# A two-helix minibinder against a DUF2764 family protein

The target was a DUF2764 family protein from a Spirochaetales bacterium, possibly a single domain of it. Its site was mostly helical, combining nonpolar patches with several arginines and acidic residues. All structures and outcomes here were computed, and none was measured.

Target sequence: MSVDLFMEQAERHLTARDWKTLRSAFDGAPSRHPMLESYRSFSSGLNTALARKRRIRLGFAPDDDLQRRTVPGGIEEVADELLGLSDPLEAEMALIGHLWKQIDRLVGLKVFEFDALLGYGLKLLLSERVEIFTREVGQATFETILGALRSEIDRM

Starting binder: MFEIEEKDENRLYRAVAAYRIFVDELKDGDFEDPADRAQAIDRVVDAYDAIQDAVDDILEEARRR

Each candidate applied three binder edits to the running best and was compared with it, so no edit's effect was isolated.

## The target's Pro88 region and C-terminal helix

The thing to know about Ala18Leu, Ala47Ile and Arg63Tyr is that they greatly weakened predicted binding. Both alanines had rested against target Pro88. Their replacements still did, and Leu18 reached target Phe133, but binder Phe22 lost Phe133 and binder Ala50 lost Pro88, suggesting crowding. Tyr63 only grazed target Met156, which the arginine had lain against.

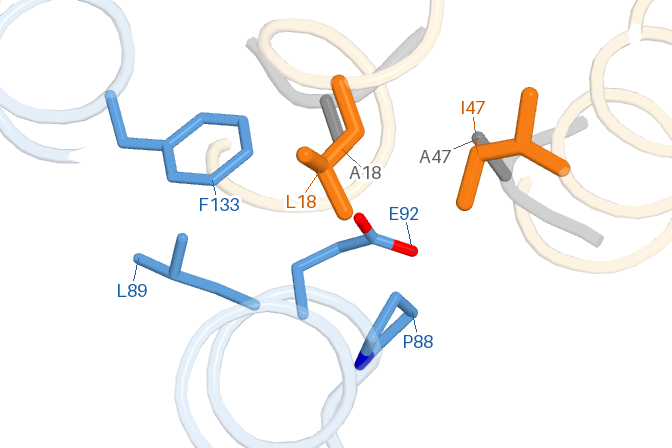
Ala18Leu and Ala47Ile near target Pro88, Leu89 and Phe133, with old side chains gray, new ones orange and target residues blue. Throughout, dashed lines are the polar contacts of just the one model drawn; the discussion ignores those that don't recur across predictions.

Here's my read on Ile4Leu, Phe22Trp and Leu59Ile: probably a large loss in predicted affinity. Trp22 added target Pro88 to its contacts, but Leu4 traded target Leu149 and Ile153 for Leu146, and Ile59 lost target Glu152 and Met156. Binder Glu9 also lost its salt bridge to target Arg150. Side-chain shape apparently mattered along this helix.

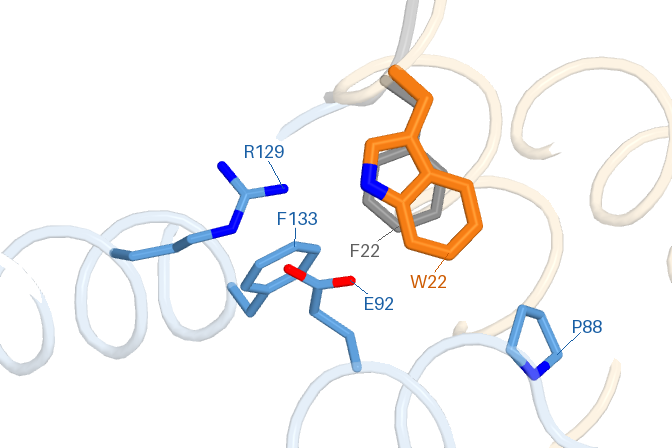
Phe22Trp beside target Pro88, Glu92 and Phe133.

I'd call Phe2Leu, Arg14Ala and Ala62Leu a heavy loser for predicted binding. Leu2 kept target Ile153, but Leu62 lost target Met156. Ala14 gave up the salt bridge to target Asp87 and most contact with neighboring Leu89, plausibly leaving that acid without a partner.

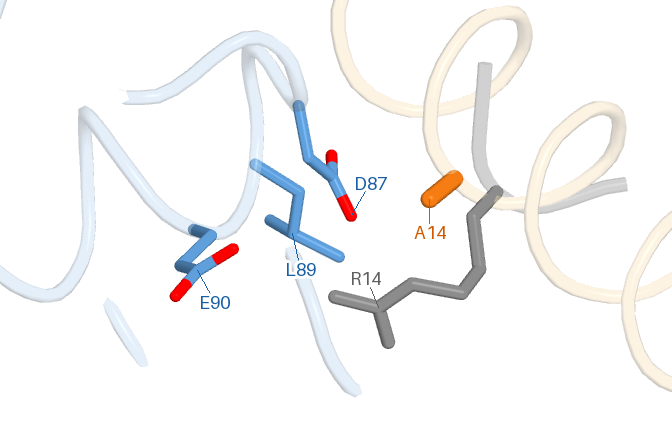
Arg14Ala beside target Asp87 and Leu89.

Phe2Tyr, Ala18Gly and Ile51Met seemed to leave predicted affinity intact. Tyr2 kept target Ile153, and Met51, like the isoleucine, only brushed target Ile145. Gly18 lost target Pro88, but binder Phe22 picked it up, perhaps compensating. The starting design remained the running best.

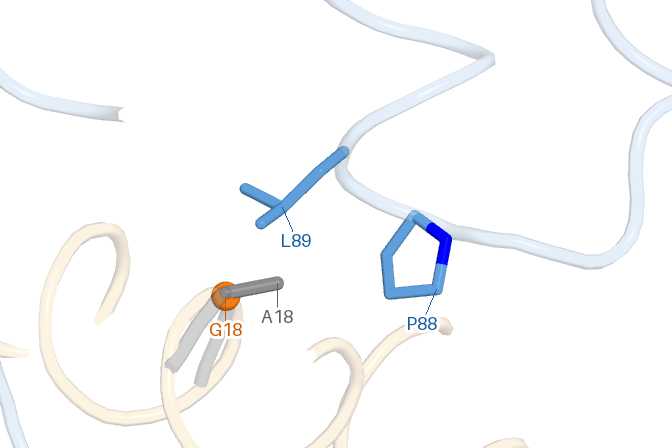
Ala18Gly beside target Pro88 and Leu89.

## The face around target Asn47 and Arg54

The thing to know about Asp33Ser, Pro34Glu and Asp42Ser is that they left the modelled interaction about the same. Ser33 lost a hydrogen bond to target Ser44 and a salt bridge to target Arg69, so those links looked dispensable. Glu34 made no lasting contact, and Ser42 still lay against target Arg54. None was kept.

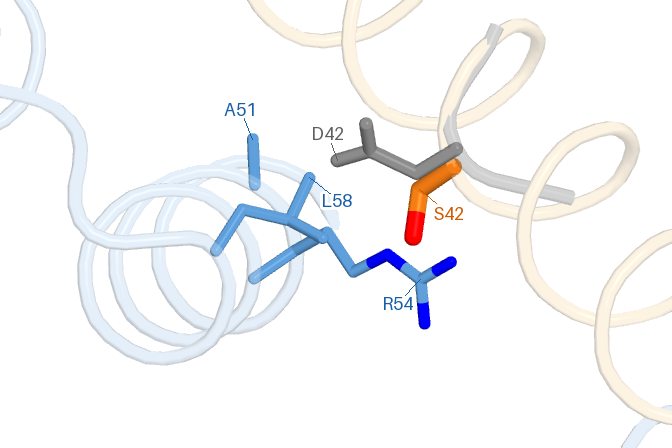
Asp42Ser beside target Arg54 and Leu58.

Here's my read on Ile21Val, Ala35Val and Gln39Asn: probably a gain in predicted affinity. Val21 retained target Ile132, Phe133 and Val137. Val35 exchanged target Thr48 for Leu66 and Arg69. Asn39 kept the hydrogen bond to target Arg54 and added bonds to the backbone of target Asn47 and Ala51, so the shorter amide may have fitted better. Although binder Arg43 lost its salt bridge to target Glu92, this became the running best.

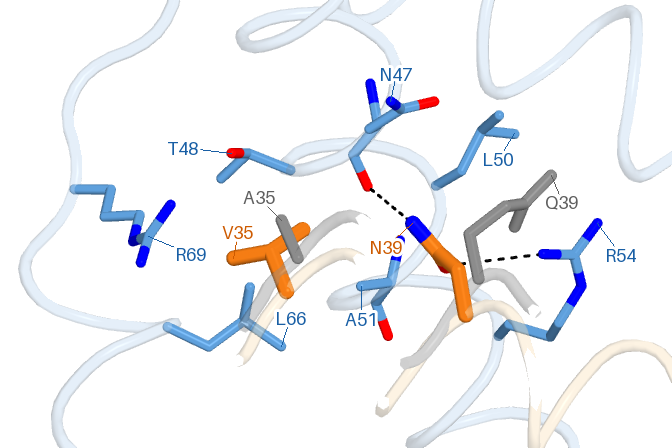
Ala35Val and Gln39Asn among target Asn47, Ala51, Arg54, Leu66 and Arg69.

## Target Phe142 and the Asp87 edge

I'd call Glu9Thr, Leu12Phe and Ala62Met a major loser for predicted binding. Thr9 lost target Leu146 and the Arg150 salt bridge. Phe12 left target Phe142 and Ile145, and Met62 left target Ile153 and Met156. The binder shifted and its N-terminal loop lost its hold, perhaps because the larger side chains did not fit.

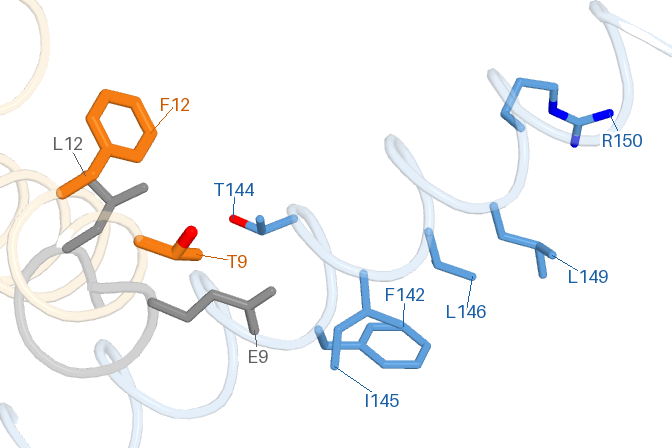
Leu12Phe and Glu9Thr near target Phe142, Ile145, Leu146 and Arg150.

Arg14Asn, Val16Ile and Ala17Val seemed to leave predicted affinity unchanged and were not kept. Asn14 replaced the salt bridge to target Asp87 with a hydrogen bond. Ile16 added target Ile145 and Val17 reached target Phe133, but binder Ile4 and Arg20 lost contacts, possibly offsetting the gains.

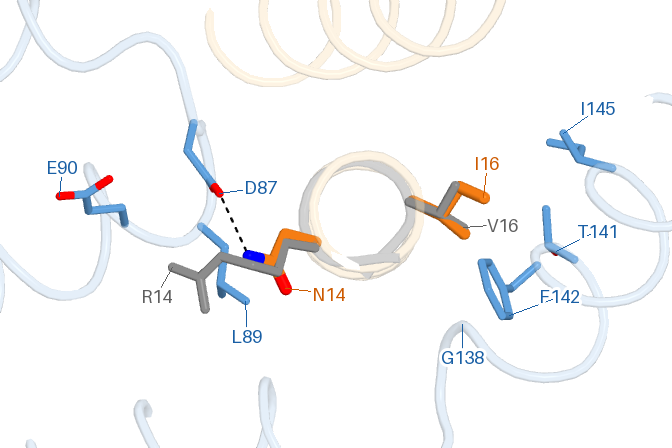
Val16Ile and Arg14Asn with target Asp87, Leu89, Phe142 and Ile145.

The thing to know about Arg14Asn, Val45Arg and Asp46Glu is that they strengthened the predicted interaction. Asn14 again hydrogen-bonded to target Asp87, and Arg45 kept the valine's contact with target Leu58. Asp46 had paired with target Arg57, whereas the longer Glu46 lay along target Arg54 and formed a salt bridge with it. Since Asn14 had also appeared in a neutral candidate, the helix 2 edits may have mattered more. All three entered the running best.

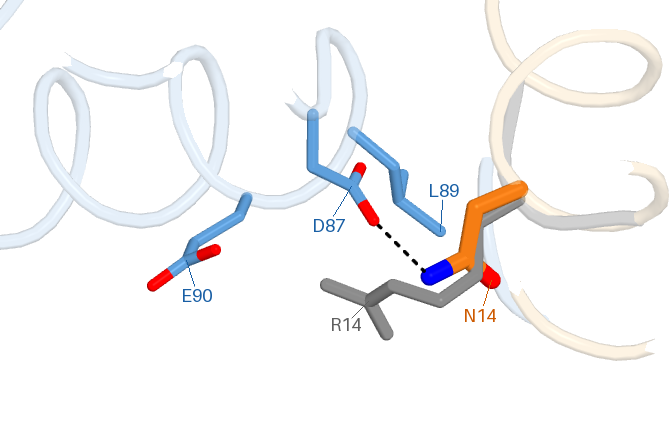
Arg14Asn beside target Asp87 and Leu89.

Here's my read on Asn14Asp, Arg20Lys and Arg43Phe: probably a loss in predicted affinity. Asp14 replaced the hydrogen bond to target Asp87 with a likely repulsion between acids. Lys20 kept target Gly138. Phe43 removed a positive charge near target Arg129 and met target Arg54, but binder Asn39 lost its hold on target Ala51.

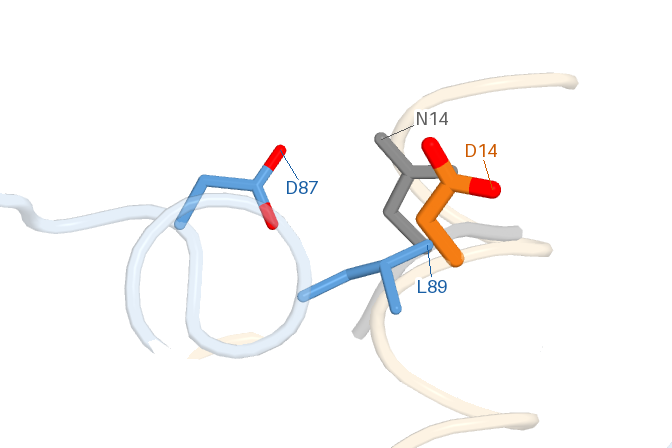
Asn14Asp beside target Asp87 and Leu89.

## Binder helix 2 and the flanking contacts

I'd call Asp33Glu, Asp42Asn and Ile51Pro a severe loser for predicted binding. Glu33 and Asn42 preserved their contacts with target Arg69 and Arg54, respectively, while binder Asn14 lost target Asp87. Position 51 had hardly touched the target and had tolerated methionine, so I suspected that proline, lacking a backbone NH, distorted helix 2.

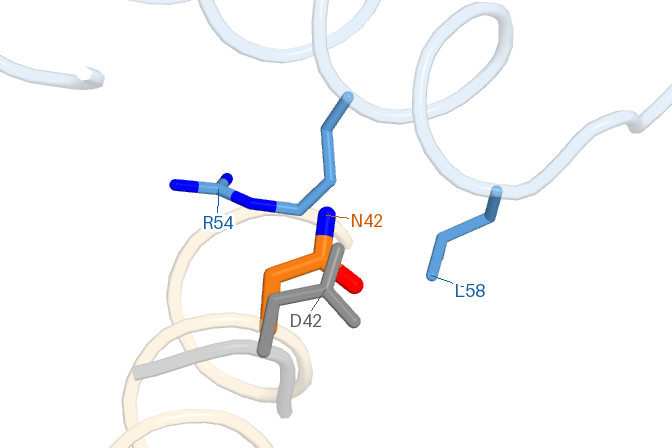
Asp42Asn beside target Arg54 and Leu58.

Glu9Asp, Ala18Gly and Arg43Gln seemed to diminish predicted affinity. Gln43 gained a hydrogen bond to target Glu92, but Gly18 lost target Pro88 and Leu89, and Asp9 lost the salt bridge to target Arg150. Glycine had been tolerated earlier, making the shortened acid the likelier cause.

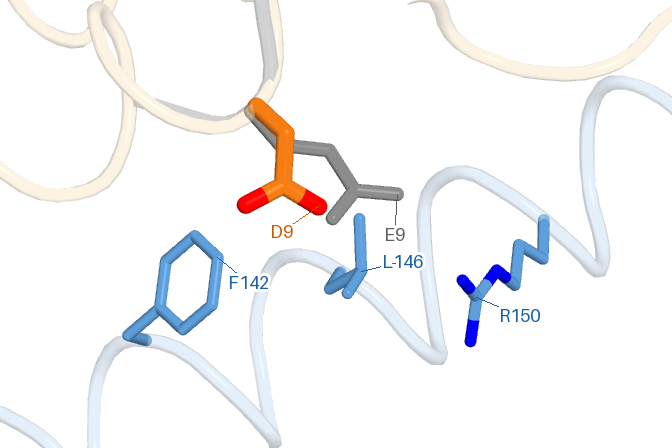
Glu9Asp near target Phe142, Leu146 and Arg150.

The thing to know about Ile4Lys, Asp33Glu and Glu46Asp is that they weakened the modelled interaction. Lys4 left target Leu149 and Ile153, a nonpolar patch probably ill suited to a charge, and binder Phe2 lost Ile153 too. Both acids kept their salt bridges, though Asp46 no longer lay along target Arg54.

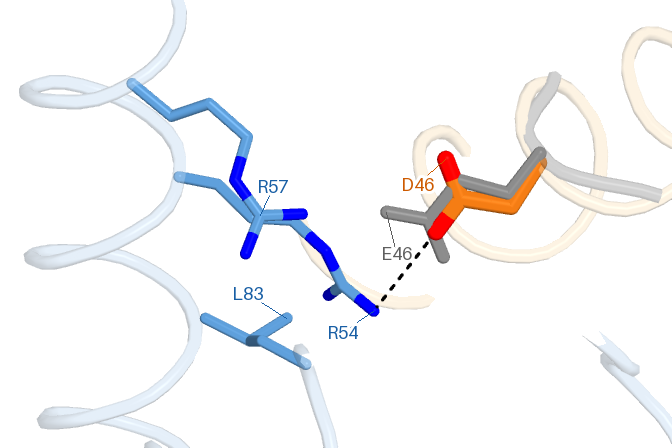
Glu46Asp near target Arg54 and Arg57.

Here's my read on Glu25Trp, Arg45Ile and Ala47Trp: probably a steep loss in predicted affinity. Ile45 added target Phe60, but Trp25 forfeited the salt bridge to target Arg129. Trp47 stayed on target Pro88 while binder Val35 and Asn39 lost contacts with target Asn47, suggesting that its bulk displaced helix 2.

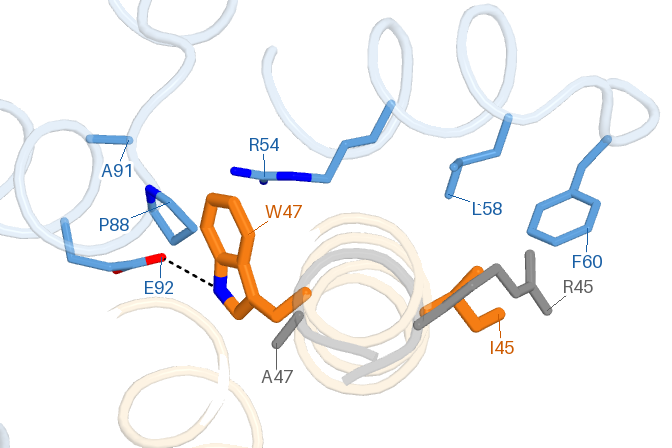
Ala47Trp and Arg45Ile near target Leu58, Phe60 and Pro88.

I'd call Arg11Thr, Phe22Leu and Asn39Leu a loser for predicted binding. Position 11 stayed off the target, and Leu22 lost target Phe133. Leu39 touched target Asn47 and Leu50, but its side chain could not form the amide's hydrogen bonds. A restored salt bridge between binder Arg43 and target Glu92 evidently did not compensate.

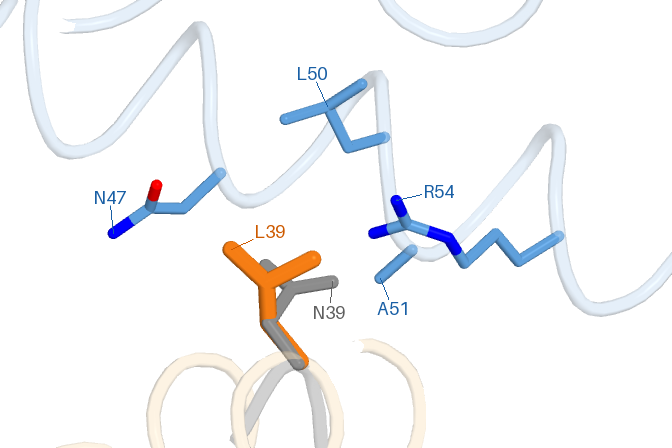
Asn39Leu among target Asn47, Leu50, Ala51 and Arg54.

Asp33Glu, Val35Phe and Asn39Leu seemed to diminish predicted affinity. Glu33 kept target Arg69, while Phe35 traded target Asn47 and Arg69 for Leu66. Leu39 again lost the hydrogen bonds, retaining only contact with target Ala51, which pointed to a need for polarity there.

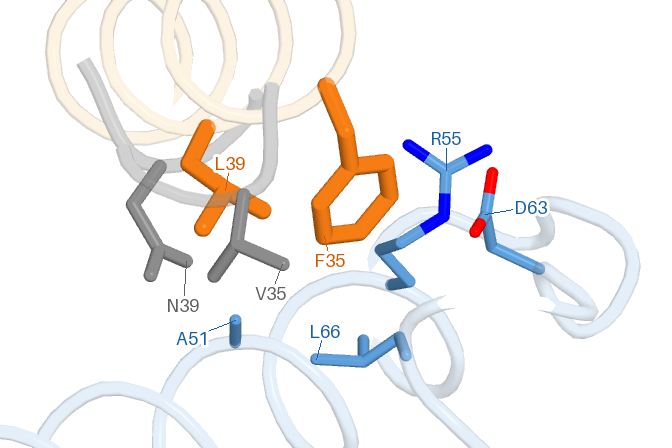
Val35Phe and Asn39Leu near target Ala51 and Leu66, with the old binder laid onto the new pose.

## The whole interface

The best design carried Arg14Asn, Ile21Val, Ala35Val, Gln39Asn, Val45Arg and Asp46Glu. It was predicted to bind far better than the start, with a confidently modelled interface.

Final binder: MFEIEEKDENRLYNAVAAYRVFVDELKDGDFEDPVDRANAIDRVREAYDAIQDAVDDILEEARRR

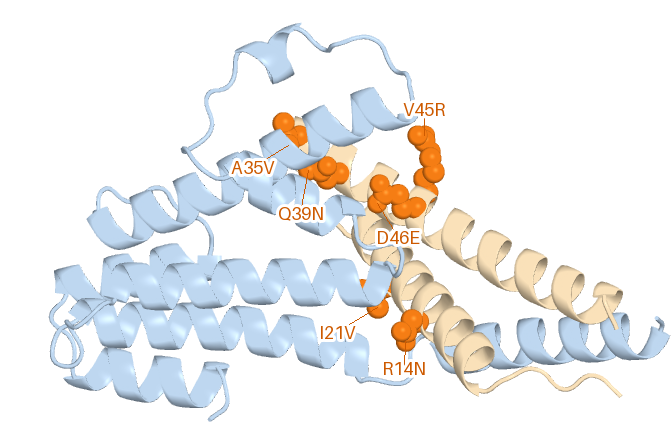
The final complex, with the target pale blue, the binder pale orange and side chains that differ from the start as orange spheres.

The predictions favored closely fitted nonpolar side chains along the target's stretch from Ile132 to Met156, supplied by binder Phe2, Ile4, Leu12, Val16, Val21, Phe22 and Leu59. They favored small residues at binder positions 18 and 47, facing target Pro88, and at 62, facing target Ile153 and Met156. Every candidate that enlarged one of those alanines fared far worse, though always alongside other edits.

On the polar side, they favored binder Asn39 against the target's backbone and Arg54, with a modest Val35 nearby, and a hydrogen-bond donor at binder position 14 for target Asp87. Binder glutamates at 9, 25 and 46 met target Arg150, Arg129 and Arg54. The predictions argued against an acid facing target Asp87, a charge at binder position 4, leucine at 39 and proline within helix 2.